# A minibinder against an anti-sigma factor antagonist

Our starting design was a 76-residue minibinder that laid two helices against its target, an anti-sigma factor antagonist from Leptolyngbyaceae. Every structure and binding outcome here was predicted by computer, and none was measured in an experiment.

The target sequence: MVSANTTVQVLTPSGILDGTQAEEIRSQVDHALSAGATTLLMDLKDTTFVDSSGLGTLVSVLKKLRAQGGDMFVCSINPQVKMLFELTSMDQVFQIFKDREAFEISQ

The starting binder: DDDEEEDIEAFRKKFLKEFRKLVDKKNGKKIKELQKKFLKLVDSDDEDELFKVIKSMMKIIKEAYQAVLKKMKKKS

Predicted complex (target, then binder):
């Protein structure tokens, strides 16, 4: 109810989430926060891999959201990204939903 | 098309299984040590060390990925 009508910003990066995309993601996050967003959904349905810069960016954005009283979630990771998240313990840091619909139901 | 899609999925499952086994076997203790450091650093102000730990885990993971690819390529 509340989140569907308020402050959720969805980002959908594609390809390899790397240092190049990190800069764009940070800019999009800053813009969303300036516009009043408090919740970020990182929809990785089109992301094929994440490198160390990408992982660092995801954690940095999470911390930025939480510092301002918001939060960040992830959805739609493929099996390779899921394995990567498990091996790096990102699955213990982010709440991960199967897809965007599952996220929306949880809100 | 269905047969090719099933063959690709079977290869991916086998690859991920071999990949996980290799990481656990060669670097299991090290990866777990780095995971513990990472989880402590997430809530800290030390972002330089946090990124360093992420890089260290990714180095292990990338080396294992390449080793499994080489192993599976040799079987052809």
């Amino acid at each position: 109810m509340v989140s569907a009508n308020t402050t959720v910003q969805v980002l959908t990066p594609s390809g390899i989430l790397d240092g190049t995309q990190a800069e764009e993601i940070r800019s999009q996050v800053d813009h969303a926060l300036s516009a009043g967003a408090t919740t970020l959904l990182m929809d990785l349905k089109d992301t094929t891999f994440v490198d160390s810069s990408g992982l660092g960016t995801l954690v940095s954005v999470l911390k930025k959201l939480r510092a301002q009283g918001g939060d960040m979630f992830v959805c739609s990771i493929n099996p390779q990204v899921k394995m990567l998240f498990e091996l790096t313990s990102m699955d213990q840091v982010f709440q991960i939903f199967k897809d965007r619909e599952a996220f929306e139901i949880s809100q | 098309d269905d047969d090719e899609e099933e063959d690709i999925e079977a290869f991916r499952k086998k690859f991920l299984k071999e990949f996980r086994k290799l990481v656990d076997k060669k670097n299991g203790k090290k990866i777990k040590e780095l995971q513990k450091k990472f989880l402590k650093l997430v809530d800290s102000d030390d972002e330089d060390e946090l990124f360093k730990v992420i890089k260290s885990m990714m180095k292990i993971i990338k080396e294992a990925y390449q080793a499994v690819l080489k192993k599976m390529k040799k079987k052809s």

Along the binder's first helix, L16, F19, R20 and V23 lay against the target helix that includes P79 through L87. Farther on, binder Q35 made a hydrogen bond to the backbone of target L87, and binder F38 sat among target V59, S89, M90 and V93. Binder S44, in the connecting loop, and E47, on the second helix, both met target K63. That second helix then laid F51, I54, M57, M58 and I61 across the target surface around S52, L55, L84 and T88. Each trial made one or more replacements in the best binder so far, which we will call the reference.

Trial 1. The replacement Q35E was expected to hurt. Glutamate still rested against target S89, but the hydrogen bond to the backbone of target L87 was gone. Glutamine's amide can donate a hydrogen to a backbone carbonyl and a carboxylate cannot, which probably contributed. New contacts from binder R12 to target P79 and binder L50 to target V59 did not compensate.

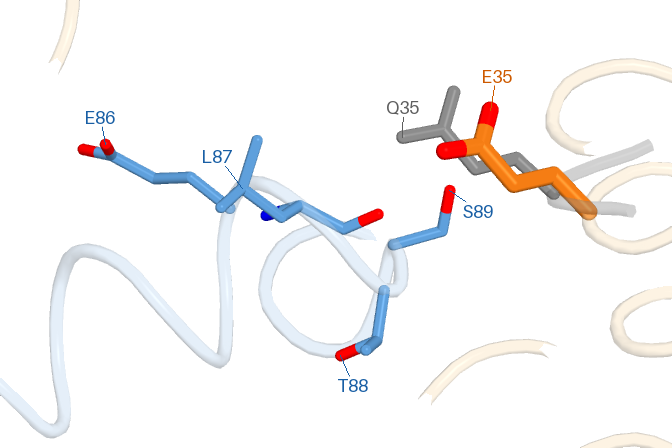
Q35E beside target E86 through S89, with the old side chain in gray, the new one in orange and target residues in blue. In every panel, a dashed line is a polar contact in that particular model; only those that persist from model to model count as bonds in the text.

Trial 2. R20L, on the first helix, left predicted binding about the same. Arginine had lain along target M83 and L87 and formed a salt bridge with target E86, whereas leucine kept only the L87 contact. The bridge apparently added little on balance, as often happens when water competes for the charges.

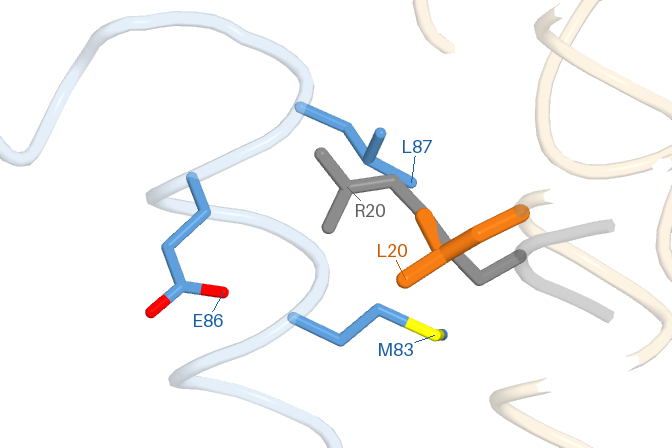
R20L with target M83, E86 and L87.

Trial 3. Together, Q35P and L50I were expected to hurt. Proline lost the hydrogen bond to target L87, while isoleucine, like the leucine before it, only grazed target V59 and K63. Binder R20 also came away from target L87, and binder F38 from target S89. Proline may have distorted the first helix, though the two replacements were not separated.

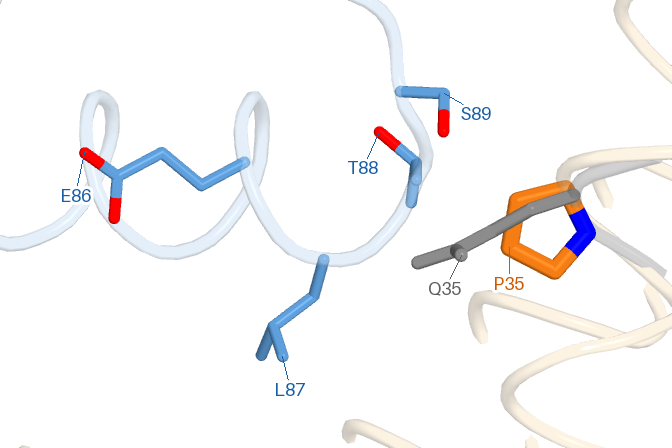
Q35P near target L87, T88 and S89.

Trial 4. Pairing L16F with E47F made no appreciable difference to the prediction. Binder position 16 kept target Q80 and traded P79 for M83. At position 47, a ring lying against target K63 took the place of the salt bridge, and binder F51 lost touch with target G56. These gains and losses may have roughly cancelled.

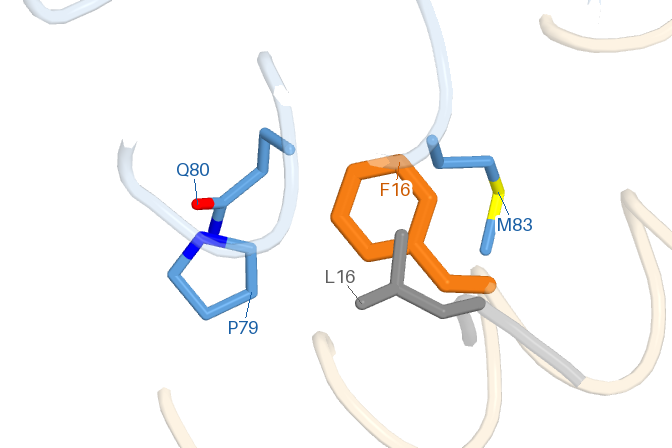
L16F alongside target P79, Q80 and M83.

Trial 5. Next came Q35R with F51E, a combination expected to hurt. Arginine preserved the hydrogen bond to target L87 and spread along target L87, T88 and S89. On the second helix, phenylalanine had covered target S52, S53 and G56, but glutamate found no lasting partner. From this trial alone, either replacement could have been responsible.

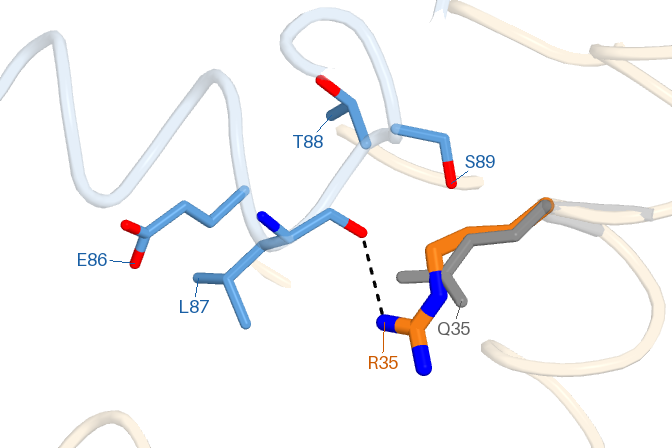
Q35R with target E86, L87, T88 and S89.

Trial 6. F51Y was expected neither to help nor to hurt. Tyrosine stayed against target S52 and formed a hydrogen bond with target S53, in place of phenylalanine's packing on S53 and G56. Exchanging some packing for a polar contact seemed to be an even trade.

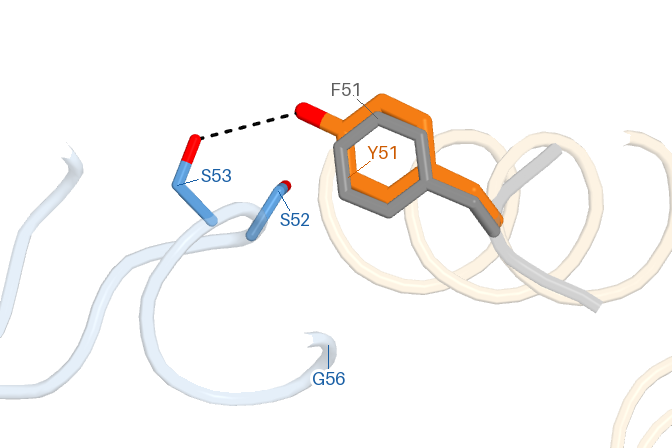
F51Y next to target S52, S53 and G56.

Trial 7. Q35M and K55Y, made together, were expected to hurt a great deal. Methionine, which has no donor on its side chain, lost the hydrogen bond to target L87 and hardly reached that stretch. Tyrosine settled against target S52, which lysine had only brushed. Meanwhile binder R20 left target L87, and binder E47 lost its salt bridge with target K63. The cost may have reflected these combined losses across both helices.

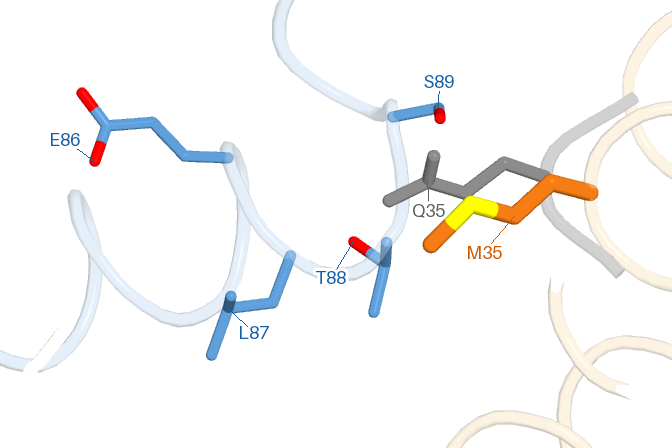
Q35M beside target L87, T88 and S89.

Trial 8. Y65M, far along the second helix, was expected to help. Tyrosine had made no sustained contact with the target, whereas methionine reached target F49. A flexible, sulfur-containing side chain often sits well against an aromatic ring, and this added hydrophobic contact plausibly explained the gain. The design replaced the starting binder as the reference, and M65 was carried forward.

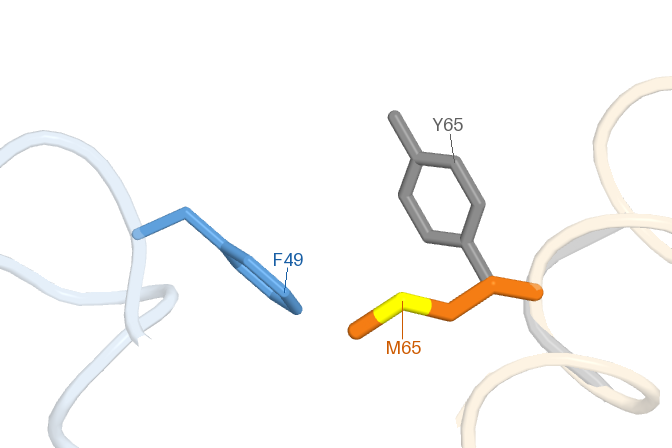
Y65M and target F49.

Trial 9. Made alone in the new reference, Q35R was expected to hurt. Arginine retained glutamine's hydrogen bond to target L87 and its contact with target S89, and added packing against target L87 and T88, so the contacts did not explain the result. Perhaps its charge or length carried a cost. Keeping the hydrogen bond was evidently not enough.

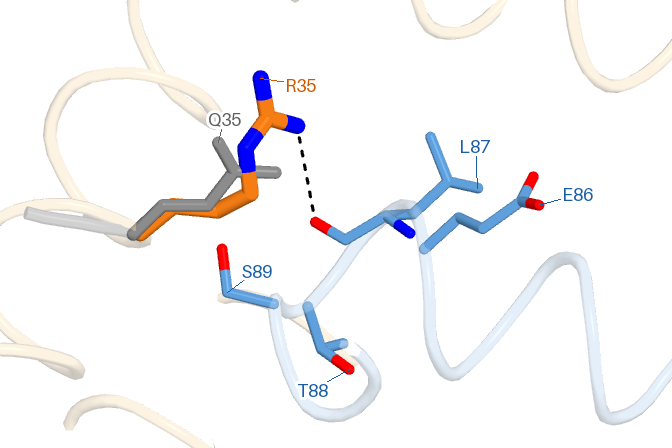
Q35R against the target stretch from E86 to S89.

Trial 10. When R12Q accompanied Q35R, the pair was expected to hurt. R35 made the same contacts as in the previous trial. Binder R12 had rested on target Q80 in the reference, but glutamine scarcely reached it, and binder L16 lost that contact too. Since Q35R had been unfavorable alone, it was the likelier cause.

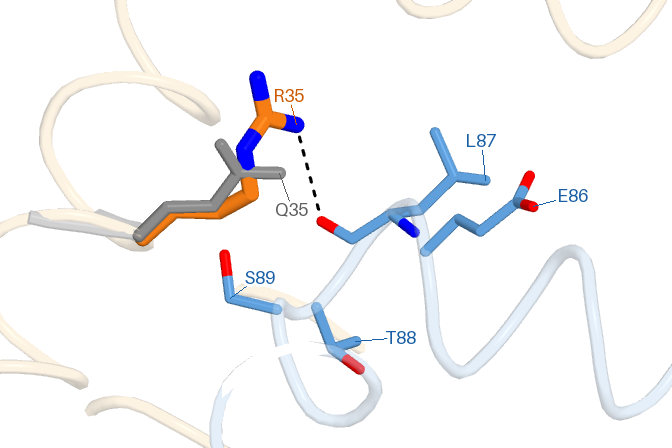
Q35R shown with target L87, T88 and S89.

Trial 11. R12Q by itself had essentially no effect on predicted binding. Again, the shorter side chain only skimmed target Q80. That suggested the arginine's contact was dispensable, and it strengthened the case against Q35R in the preceding pair. The reference kept R12.

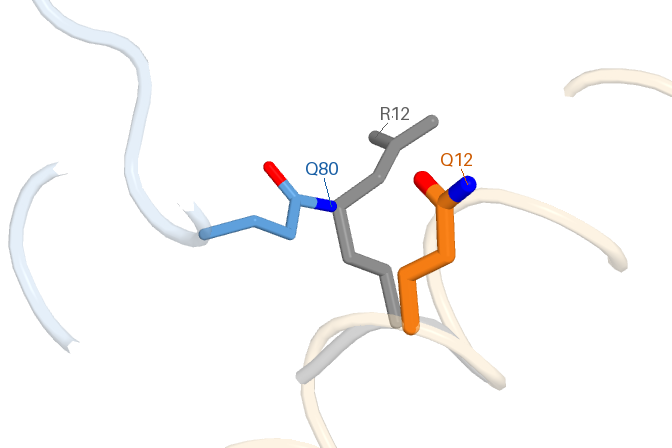
R12Q near target Q80.

Trial 12. The first-helix replacements R12P and L16I were expected to hurt. Proline gave up the contact with target Q80, and isoleucine held on to target P79 and M83 but also lost Q80. Proline's poor fit in helices or isoleucine's branching near the backbone could have been at fault, and this trial could not distinguish them.

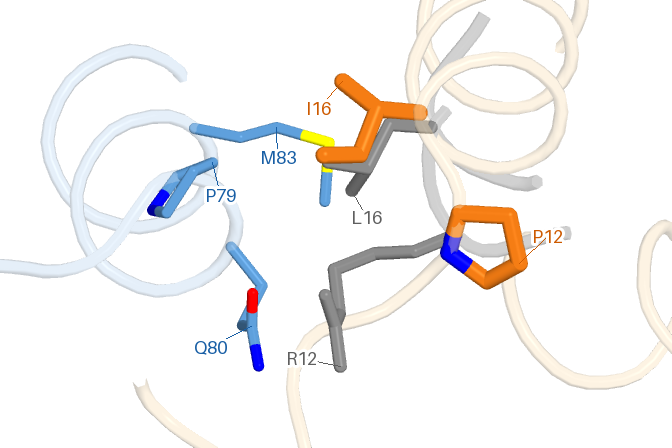
L16I and R12P with target P79, Q80 and M83.

Trial 13. M58K, in the second helix, was expected to hurt severely. Methionine had nestled among target F49, D51, S52, L55 and L84, and lysine retained only S52. Binder E47 also lost its salt bridge to target K63, and binder I54 parted from target M90. Most likely this largely hydrophobic site could not accommodate a charge, even on a side chain of similar length.

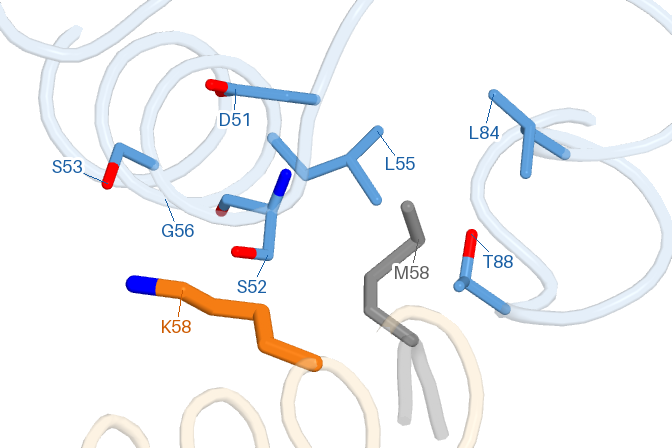
M58K among target residues including D51, S52, L55 and L84.

Trial 14. With F51N, the prediction held about level. In this reference the phenylalanine lay only against target G56, and asparagine made just glancing contact there. Removing a whole aromatic ring at no clear cost suggested that binder position 51 bore little of the load.

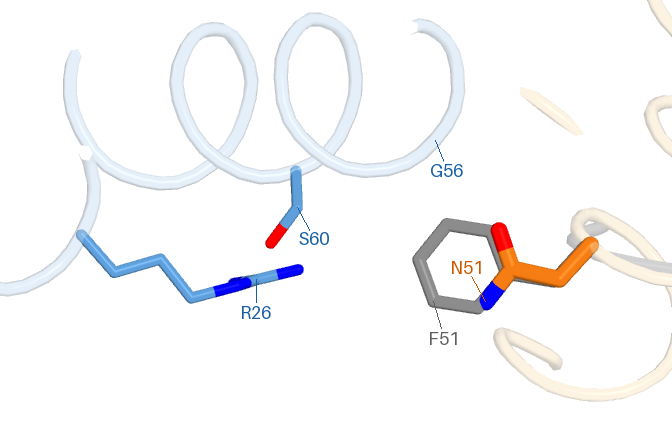
F51N with target R26, G56 and S60.

Trial 15. Combining F38Y and F51K was expected to hurt badly. Tyrosine kept phenylalanine's target neighbors, V59, S89, M90 and V93, while lysine lost the contact with target G56. Burying a hydroxyl in mostly nonpolar surroundings was a plausible cause, given that position 51 had tolerated other side chains. But lysine was not tested alone there, and its charge may also have mattered.

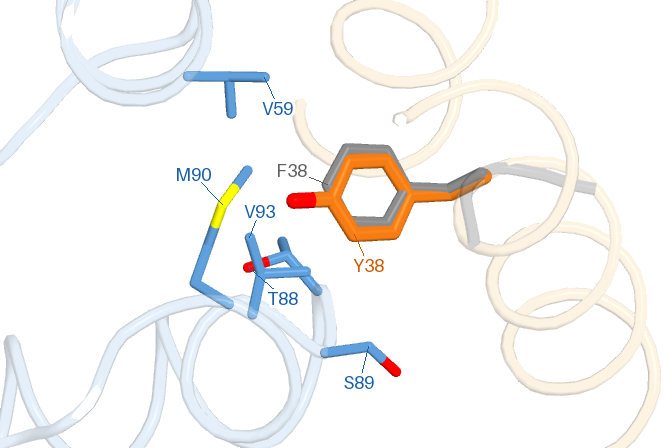
F38Y amid target V59, S89, M90 and V93.

Trial 16. L50V, on the second helix, was predicted to be neutral. Leucine had only brushed target V59 and K63, and the smaller valine made no persistent contact. The salt bridge from binder E47 to target K63 disappeared as well, which suggested that it was not essential.

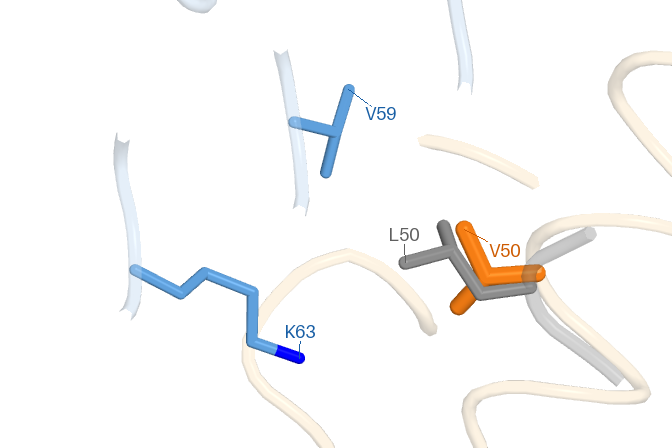
L50V beside target V59 and K63.

Trial 17. F38M was expected to hurt. Methionine still met target S89, M90 and V93 but no longer reached V59, which binder V42 picked up instead. Along the first helix, binder L16, R20 and L39 lost their respective contacts with target Q80, M83 and S89. The rigid phenyl ring probably filled this site better and kept the helix seated.

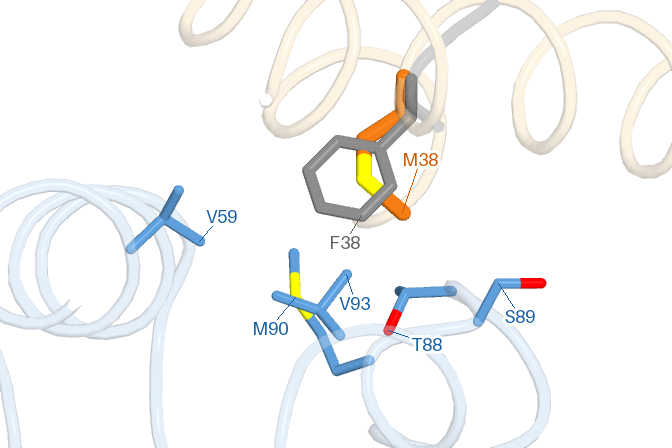
F38M with target V59, S89, M90 and V93.

Trial 18. F51L brought no real change in expected binding. Leucine gave up the ring's contact with target G56 and only grazed target S52. With tyrosine, asparagine and leucine all tolerated, this position seemed to care little about the shape of an uncharged side chain.

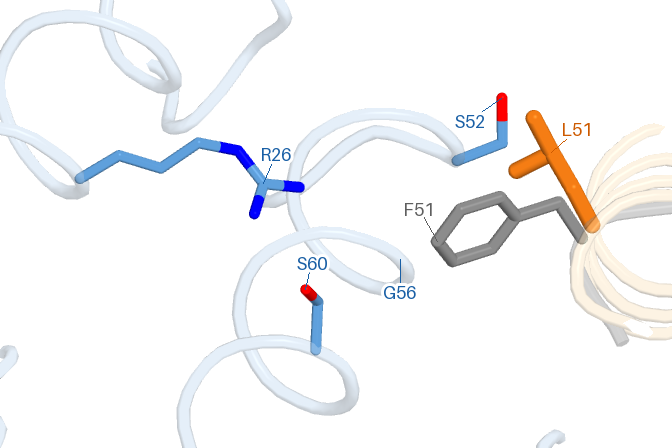
F51L near target S52, G56 and S60.

Trial 19. K14R and F19T, both on the first helix, were together expected to help. Neither lysine nor arginine at position 14 held on to the target. Phenylalanine at 19 had touched target M83 and L87, and threonine kept only M83. Elsewhere, binder V42 gained target V59 and binder M65 gained target M83, while binder I61 lost target L84. The smaller side chain may have let the helices settle differently, but neither replacement was tested alone. Both were kept in the new reference.

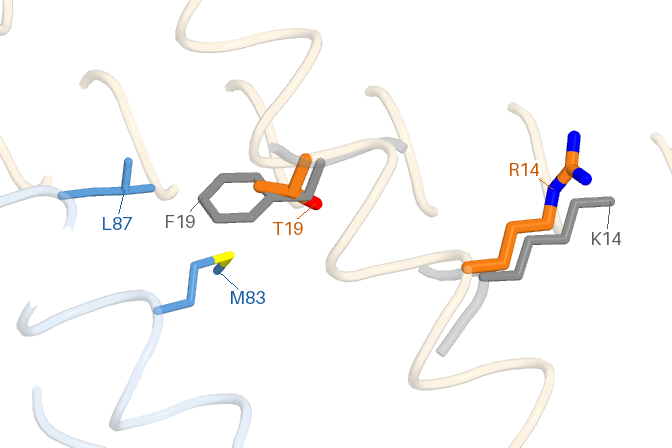
F19T and K14R with target M83 and L87.

That last reference, carrying K14R, F19T and Y65M, was the best design overall, and it was predicted to bind far better than the starting binder.

The final sequence: DDDEEEDIEAFRKRFLKETRKLVDKKNGKKIKELQKKFLKLVDSDDEDELFKVIKSMMKIIKEAMQAVLKKMKKKS

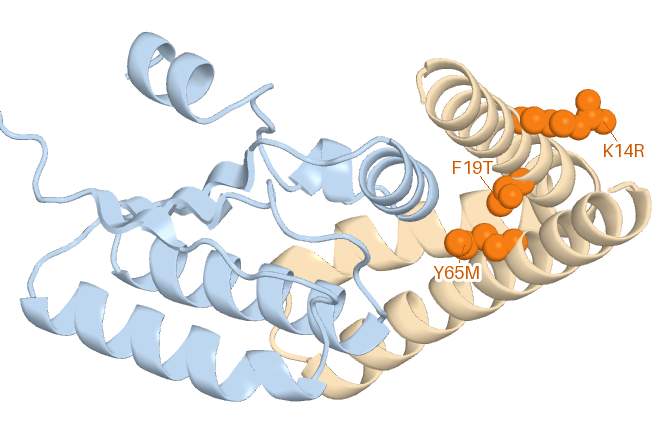
The final complex, with the target in pale blue, the binder in pale orange and the side chains changed by K14R, F19T and Y65M as orange spheres.

So what did this target want from a binder? The predictions favored well-fitted hydrophobic side chains on both helices: phenylalanine at binder position 38 against target V59, M90 and V93, methionine at 58 against target L55 and L84, and methionine at 65 reaching target F49. They also favored glutamine at binder position 35, a neutral hydrogen-bond donor to the backbone of target L87. Every design that replaced it fared worse, even when the bond survived. Threonine at binder position 19 and arginine at 14 were favored as a pair.

There was more freedom at binder positions 12, 20, 50 and 51, and the salt bridges to target E86 and K63 each appeared dispensable. The predictions argued most clearly against lysine at binder position 58, either charge at 35, and methionine in place of the ring at 38. More tentatively, because these came only in pairs, they discouraged proline in the first helix, a hydroxyl on the ring at 38, and a charged side chain at 51.